Researcher: The target is the ATP synthase epsilon chain from Chrysiogenaceae.

Target sequence: MAEKIRLELVTPTKQLLSVDVDSISMVGTEGDFSVLPNHTPMLTTLEMGELSYQVNGETHFVFVDWGFCEVLPDKVIILAETSELAFDIDVEEAKRLRAEAQAILDQKRAEDDVIFEQARVELLKQIARLGVASKIRM

Starting minibinder sequence: HEIEELLQRRLEGMVERFIVLLREAIEAAKTGREAALRYGRKVVSDAEARVRFVQRYGSFDDRELIAVIRELIEVLENQ

A model of the two together, with the target as the first chain:
Amino acid sequence: MAEKIRLELVTPTKQLLSVDVDSISMVGTEGDFSVLPNHTPMLTTLEMGELSYQVNGETHFVFVDWGFCEVLPDKVIILAETSELAFDIDVEEAKRLRAEAQAILDQKRAEDDVIFEQARVELLKQIARLGVASKIRM
Amino acid sequence: HEIEELLQRRLEGMVERFIVLLREAIEAAKTGREAALRYGRKVVSDAEARVRFVQRYGSFDDRELIAVIRELIEVLENQ
């Protein structure tokens, strides 16, 4: 009677997840979205940020970069450009990349809109990676 | 090798289902019903990002996908 959802998360380099879960949630500034068994089918674009899923009362946290999400009654398929389990996030790398992006944004002389936009996206990415990593640390 | 094959299978499958959804959205949008037009615009908004992902990581012809997206846009603009 208890239904599960097959969560598949695939990136260009690996299948990060292929597990049966009780629920899936994305947390963002626009609110929480939860997917339960028998959810109405939909296709959506992933926002960069945190994904969590629950298995038998345990919550697992995942960083998801931009990608696609397809919801079906019994499965969720996610194709993301990059994704990392919270445990696998290299915190020192993320801190370094955050600092580098911030330094570019702090430059008043930079007039290349492309360079600033790339740095802004990179900063947001590293903040999100660090946020997800903090979910499982002391 | 195994992971790349998995990615291509999942991406191809998702593109095939998305093309079906696009064609259904086209037919619905032709009715002029407001709910169908709203849904079609949402699908178009999602489609541009999907095309970029397919072009970067897919190893298959995306011309049908692009053509169907353009058809939906055209139908929505004529309503």

Modeller: Every structure and binding outcome here is predicted from models of the complex, with nothing measured.

Researcher: The first mutant is p.Ala49Met, in the binder's second helix. What does the alanine touch, and what does the edit do?

Modeller: The starting design has no reliable placement on the target, so Ala49 has no assignable partners. The edit is predicted to weaken binding. This mutant has no dependable pose either, which leaves the cause unclear.

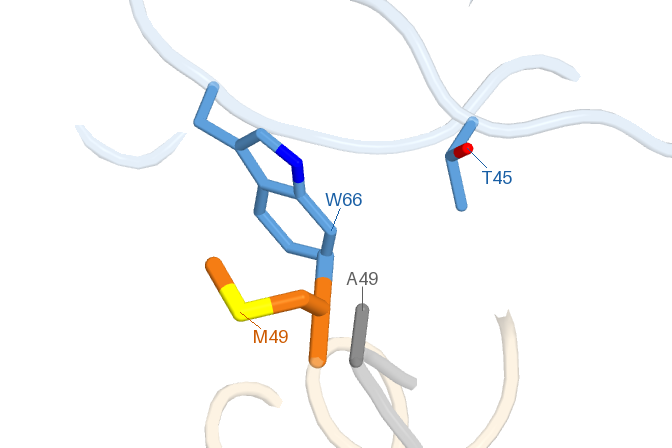
The p.Ala49Met edit near target Thr45 and Trp66, with the old side chain gray, the new one orange and target residues blue. The close-ups each come from a single predicted structure, whose polar contacts are dashed; the discussion ignores those that don't recur across predictions.

Researcher: What about p.Phe18Pro, in the first helix of the starting design?

Modeller: Phe18 likewise has no known partners. Predicted affinity falls, and the placement stays uncertain. Proline lacks a backbone amide hydrogen, so it may disrupt the helix.

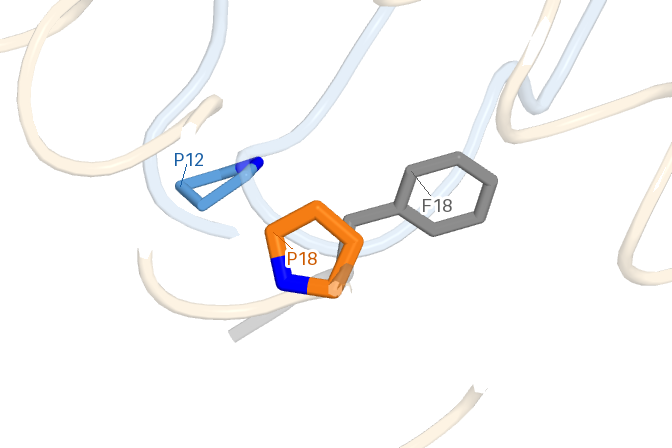
The p.Phe18Pro edit near target Pro12, with the old binder superimposed on the new pose.

Researcher: How does p.Leu7Phe fare, earlier in that helix?

Modeller: Leu7 has no defined contacts either. This mutant is expected to be a much stronger binder and becomes the running best. The binder now takes a clear position, with Phe7 against the target's Val10, Thr11, Pro12 and Leu79. A broad, flat ring probably anchors it on this largely nonpolar patch.

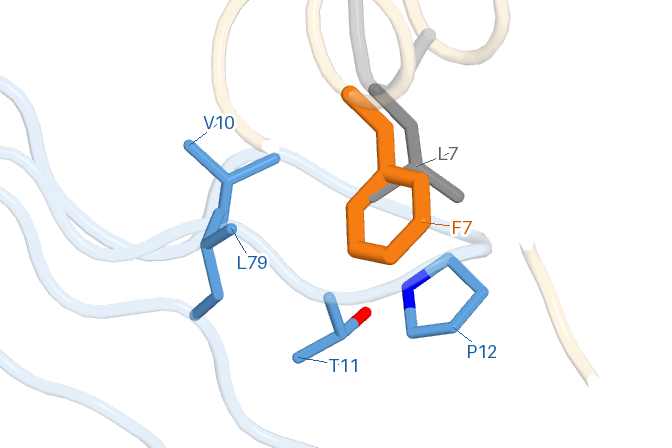
The p.Leu7Phe edit with target Val10, Thr11, Pro12 and Leu79.

Researcher: Suppose p.Phe7Ile replaces the ring on that patch with a branched side chain.

Modeller: Predicted affinity drops sharply, and the binder loses its defined pose. Isoleucine is hydrophobic, but like leucine it may be unable to cover the surface as the ring does.

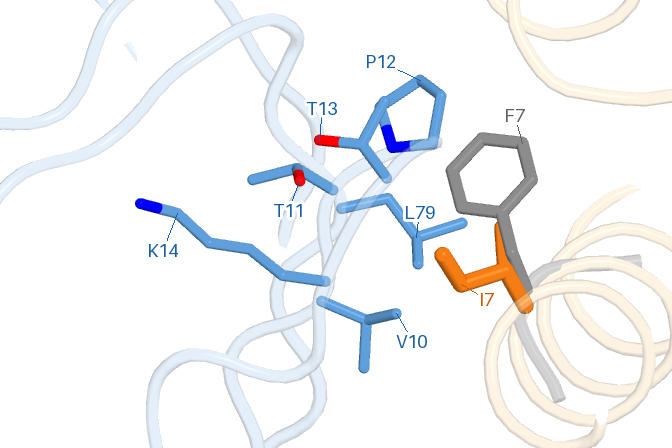
The p.Phe7Ile edit with target Val10, Pro12, Leu79 and their neighbours.

Researcher: And p.Phe7Met, putting a flexible chain on the same patch?

Modeller: That is predicted to weaken binding greatly. Met7 reaches the same target residues as Phe7. Elsewhere, binder Ala49 gains contact with target Trp66, while binder Met14 loses target Glu70. Reaching the patch seems insufficient, and the ring's shape and rigidity probably matter. Phe7 stays.

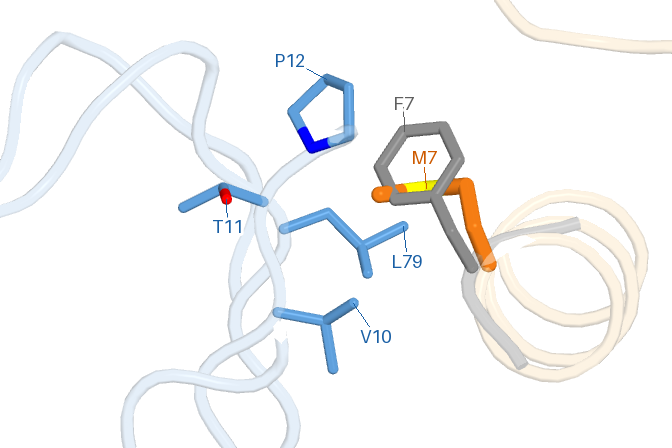
The p.Phe7Met edit with target Val10, Thr11, Pro12 and Leu79.

Researcher: Next is p.Met14Lys, also in the first helix. What surrounds the methionine?

Modeller: It lies against the target's Phe68, Glu70, Ile77 and Leu79. The mutant is expected to be a far weaker binder, and no reliable pose remains. Although Glu70 offers an opposite charge, burying lysine among the hydrophobic residues is probably too costly.

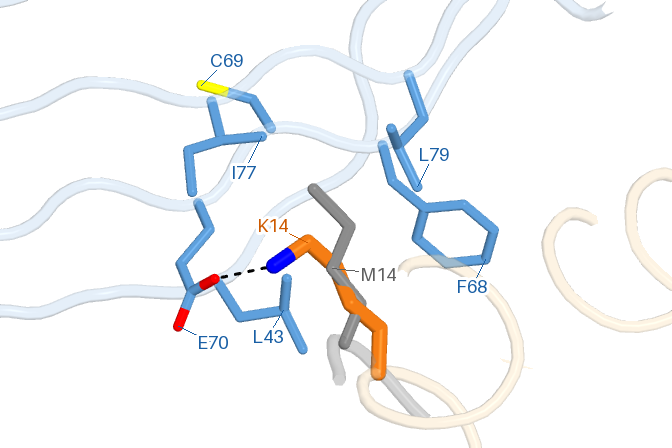
The p.Met14Lys edit with target Leu43, Phe68, Glu70, Ile77 and Leu79.

Researcher: In the second helix, binder Arg50 rests on target Phe68. What comes of p.Arg50Met?

Modeller: Predicted affinity rises substantially, and the running best now carries both Phe7 and Met50. Methionine keeps the Phe68 contact. Binder Phe18 also reaches Phe68, and binder Asp46 gains a hydrogen bond to target Thr45, though binder Lys42 loses its salt bridge to target Glu30. A nonpolar chain likely lets this hydrophobic region close up without burying a charge.

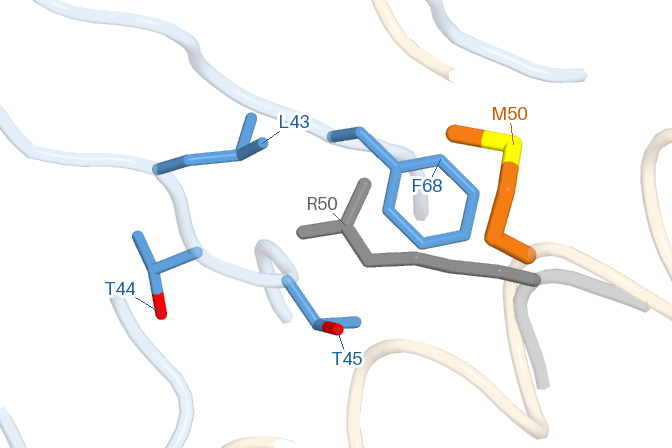
The p.Arg50Met edit with target Leu43, Thr44, Thr45 and Phe68.

Researcher: Binder Phe18 now touches target Leu43 and Phe68. What does p.Phe18His do?

Modeller: Predicted affinity is essentially unchanged, so Phe18 stays. Histidine keeps Leu43 but gives up Phe68, suggesting that this position's contact with Phe68 is dispensable.

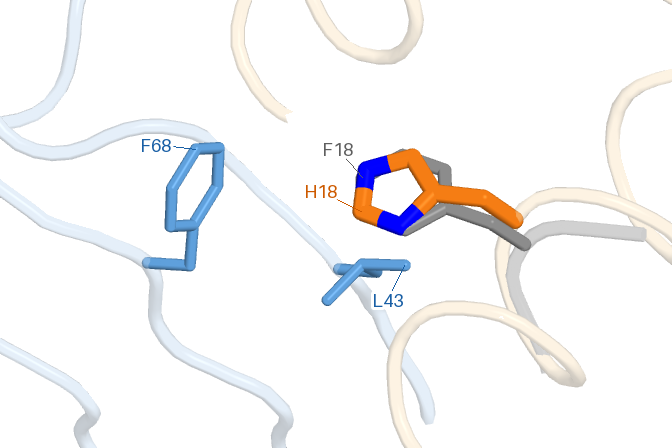
The p.Phe18His edit with target Leu43 and Phe68.

Researcher: What about p.Asn78Arg, at the end of the binder's third helix?

Modeller: Asn78 has no consistent partner on the target. The mutant is expected to bind about as well, and the edit is not kept. Arginine finds no partner either, probably because it sits away from the interface.

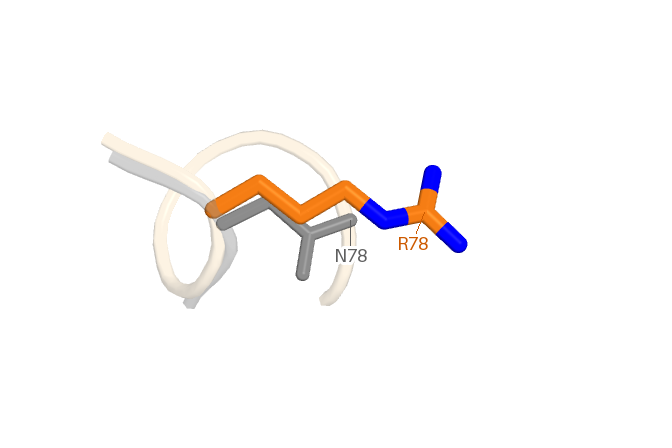
The p.Asn78Arg edit, with no target residue near enough to draw.

Researcher: Near the start of the first helix, Ile3 touches the target's Thr13 and Lys14. How does p.Ile3Val compare?

Modeller: Predicted affinity holds level, and Ile3 remains. Valine preserves both contacts, so isoleucine's extra carbon appears to add little.

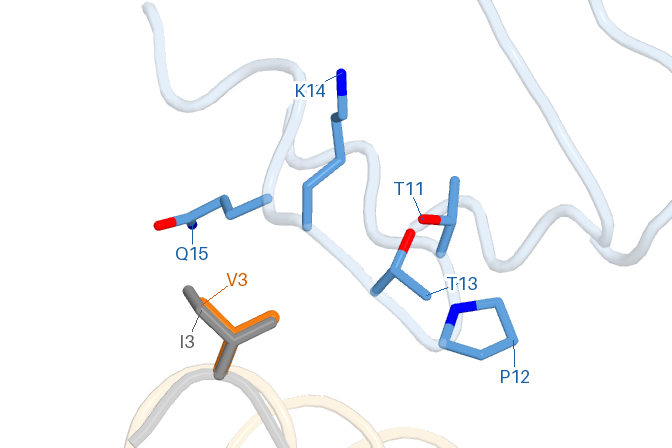
The p.Ile3Val edit with target Thr13, Lys14 and their neighbours.

Researcher: Then comes p.Met14His. What does the methionine touch in the running best?

Modeller: It sits among the target's Leu43, Phe68, Glu70, Ile77 and Leu79. The edit is predicted to weaken binding severely. Histidine touches all the same residues, so the contacts alone don't explain it. A rigid, polar ring may be poorly satisfied in such greasy surroundings.

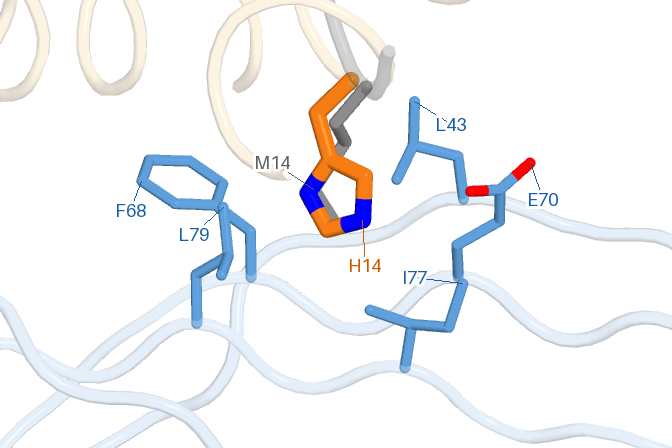
The p.Met14His edit with target Leu43, Phe68, Glu70, Ile77 and Leu79.

Researcher: Tyr57, in the binder's second helix, lies against target Pro12 and Glu81 and hydrogen-bonds to the latter. What happens with p.Tyr57Trp?

Modeller: There is no real shift in predicted affinity, so Tyr57 stays. Tryptophan retains the packing and the hydrogen bond. Both side chains offer an aromatic face and a donor, which may make them interchangeable here.

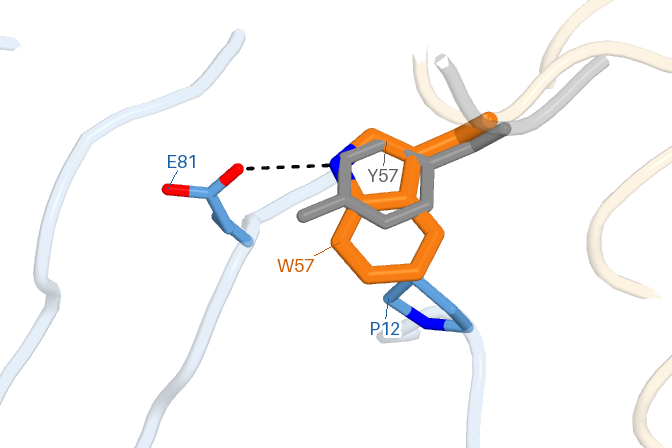
The p.Tyr57Trp edit with target Pro12 and Glu81.

Researcher: In the same helix, p.Asp46Lys reverses the charge of the residue that hydrogen-bonds to target Thr45. What follows?

Modeller: The mutant is expected to be a comparable binder and is not carried forward. Lysine loses the hydrogen bond but lies along target Thr44 and Thr45. That packing may compensate, or the bond may contribute little.

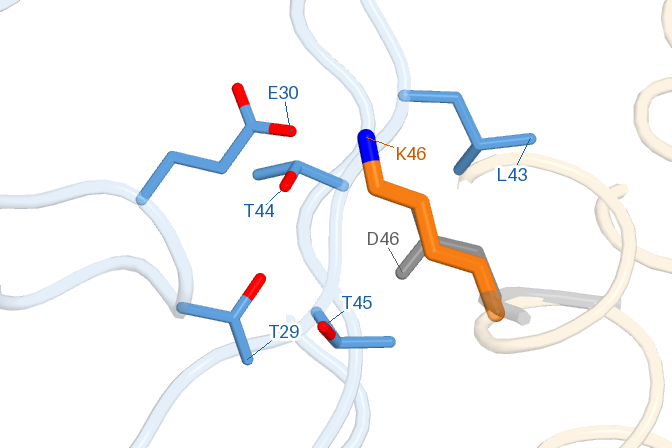
The p.Asp46Lys edit with target Glu30, Thr44, Thr45 and nearby residues.

Researcher: Binder Ala49 now touches target Phe68. How about p.Ala49Ile?

Modeller: Predicted affinity decreases. Isoleucine reaches the target's Thr45 and Trp66 as well as Phe68, but binder Phe18 loses Phe68. That loss is tolerated with His18, so it is unlikely to be the whole cause. Extra bulk may nudge the helices out of their fit, which could also apply to Met49.

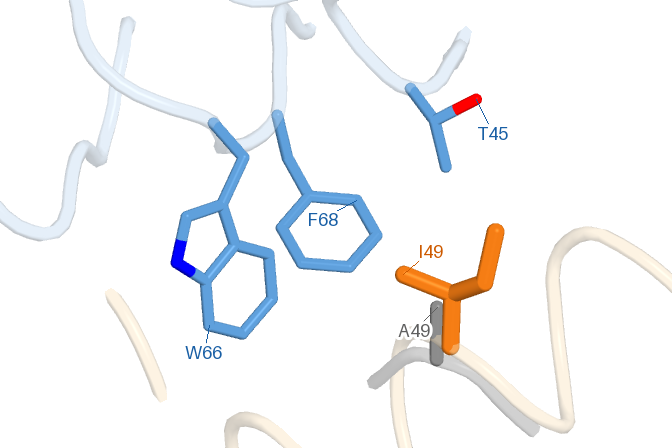
The p.Ala49Ile edit with target Thr45, Trp66 and Phe68.

Researcher: What if p.Ile3Ala trims the side chain that meets target Thr13 and Lys14?

Modeller: Predicted affinity stays about the same, and Ile3 is retained. Alanine keeps only Lys14. Together with valine, this suggests a peripheral position where size matters little.

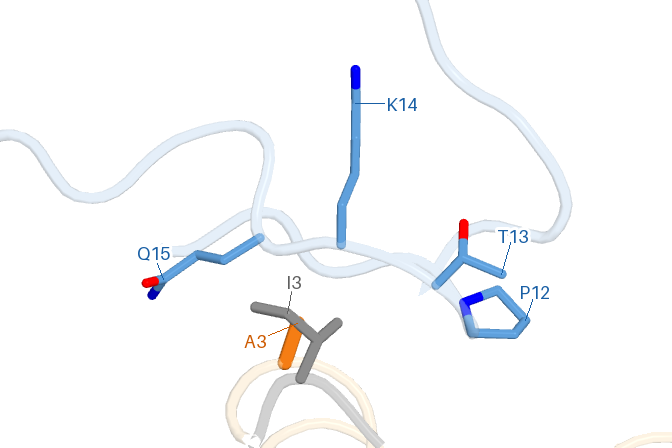
The p.Ile3Ala edit with target Pro12, Thr13, Lys14 and Gln15.

Researcher: Arg56, in the binder's second helix, forms a salt bridge with target Glu81. What is the effect of p.Arg56Tyr?

Modeller: It is predicted to leave binding much as it is, so Arg56 stays. Tyrosine makes no lasting contact with the target. The bridge is perhaps exposed to water, where a charge pair often yields little.

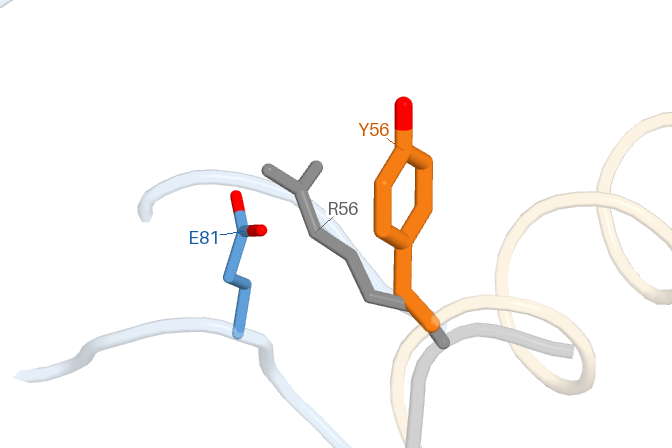
The p.Arg56Tyr edit with target Glu81.

Researcher: With p.Met14Leu, another hydrophobic residue faces target Leu43, Phe68, Glu70, Ile77 and Leu79. How does it do?

Modeller: This mutant is expected to be a weaker binder, though the penalty is smaller than with lysine or histidine. Leucine misses Ile77 and keeps the rest. The site seems to want methionine's reach and flexibility as well as its nonpolar character.

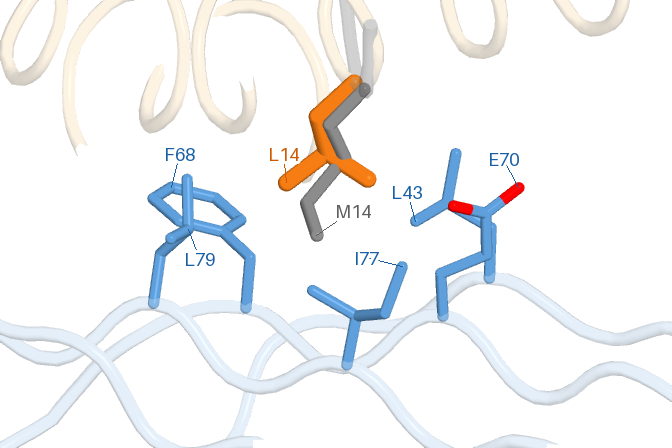
The p.Met14Leu edit with target Leu43, Phe68, Glu70, Ile77 and Leu79.

Researcher: And p.Met50Gln, where the binder's methionine rests on target Phe68?

Modeller: Predicted affinity falls steeply. Glutamine still touches Phe68, but binder Met14 loses target Ile77, and binder Phe18 loses Phe68. Glutamine is close to methionine in size, so its polarity is the likely problem, as with arginine.

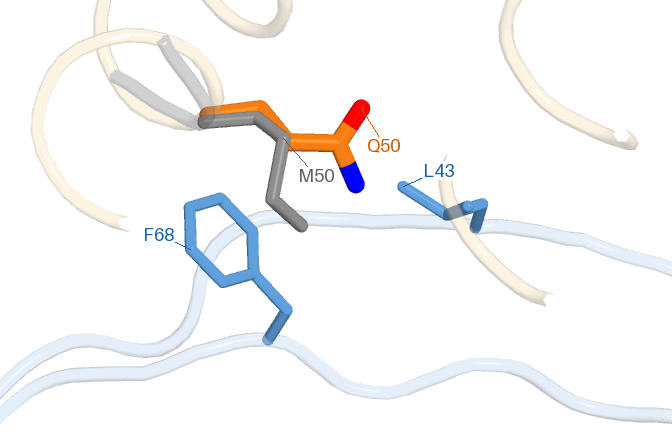
The p.Met50Gln edit with target Leu43 and Phe68.

Researcher: Which design comes out best overall?

Modeller: The one combining p.Leu7Phe and p.Arg50Met. It has a confidently modelled interface and is expected to be a far stronger binder than the start.

Final sequence: HEIEELFQRRLEGMVERFIVLLREAIEAAKTGREAALRYGRKVVSDAEAMVRFVQRYGSFDDRELIAVIRELIEVLENQ

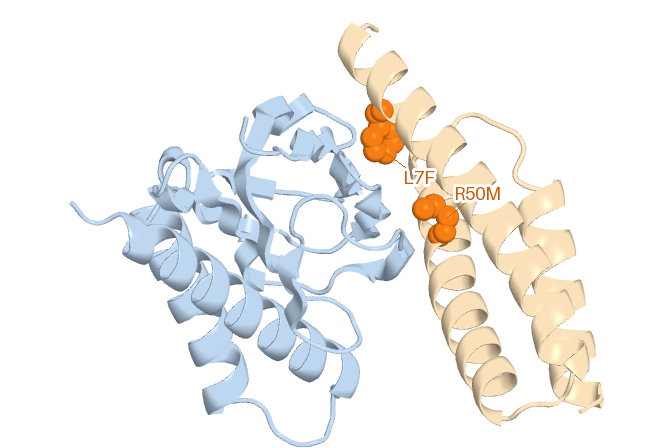
The final complex, with the target pale blue, the binder pale orange and the side chains that differ from the start as orange spheres.

Researcher: So what does this target want from a binder?

Modeller: The predictions favor nonpolar side chains from the first two helices covering the target's strands around Val10, Leu43, Phe68, Ile77 and Leu79. On the binder, that means an aromatic ring at position 7, a long, flexible hydrophobic chain at 14 and another at 50, with Phe7, Met14 and Met50 the best of those tried. Position 49 does best with a small alanine.

Binder Leu6, Leu11, Leu21 and Phe53 add packing, while its Arg10 and Arg17 pair with target Glu8 and Glu70, but no mutant tests their importance. Binder positions 3, 46, 56, 57 and 78 tolerate the edits tried, and 18 accepts histidine.

The predictions argue against aliphatic replacements at 7, polar or charged residues at 14 and 50, leucine at 14, bulk at 49 and proline at 18. At this site, they favor well-fitted hydrophobic side chains over simply touching more of the target.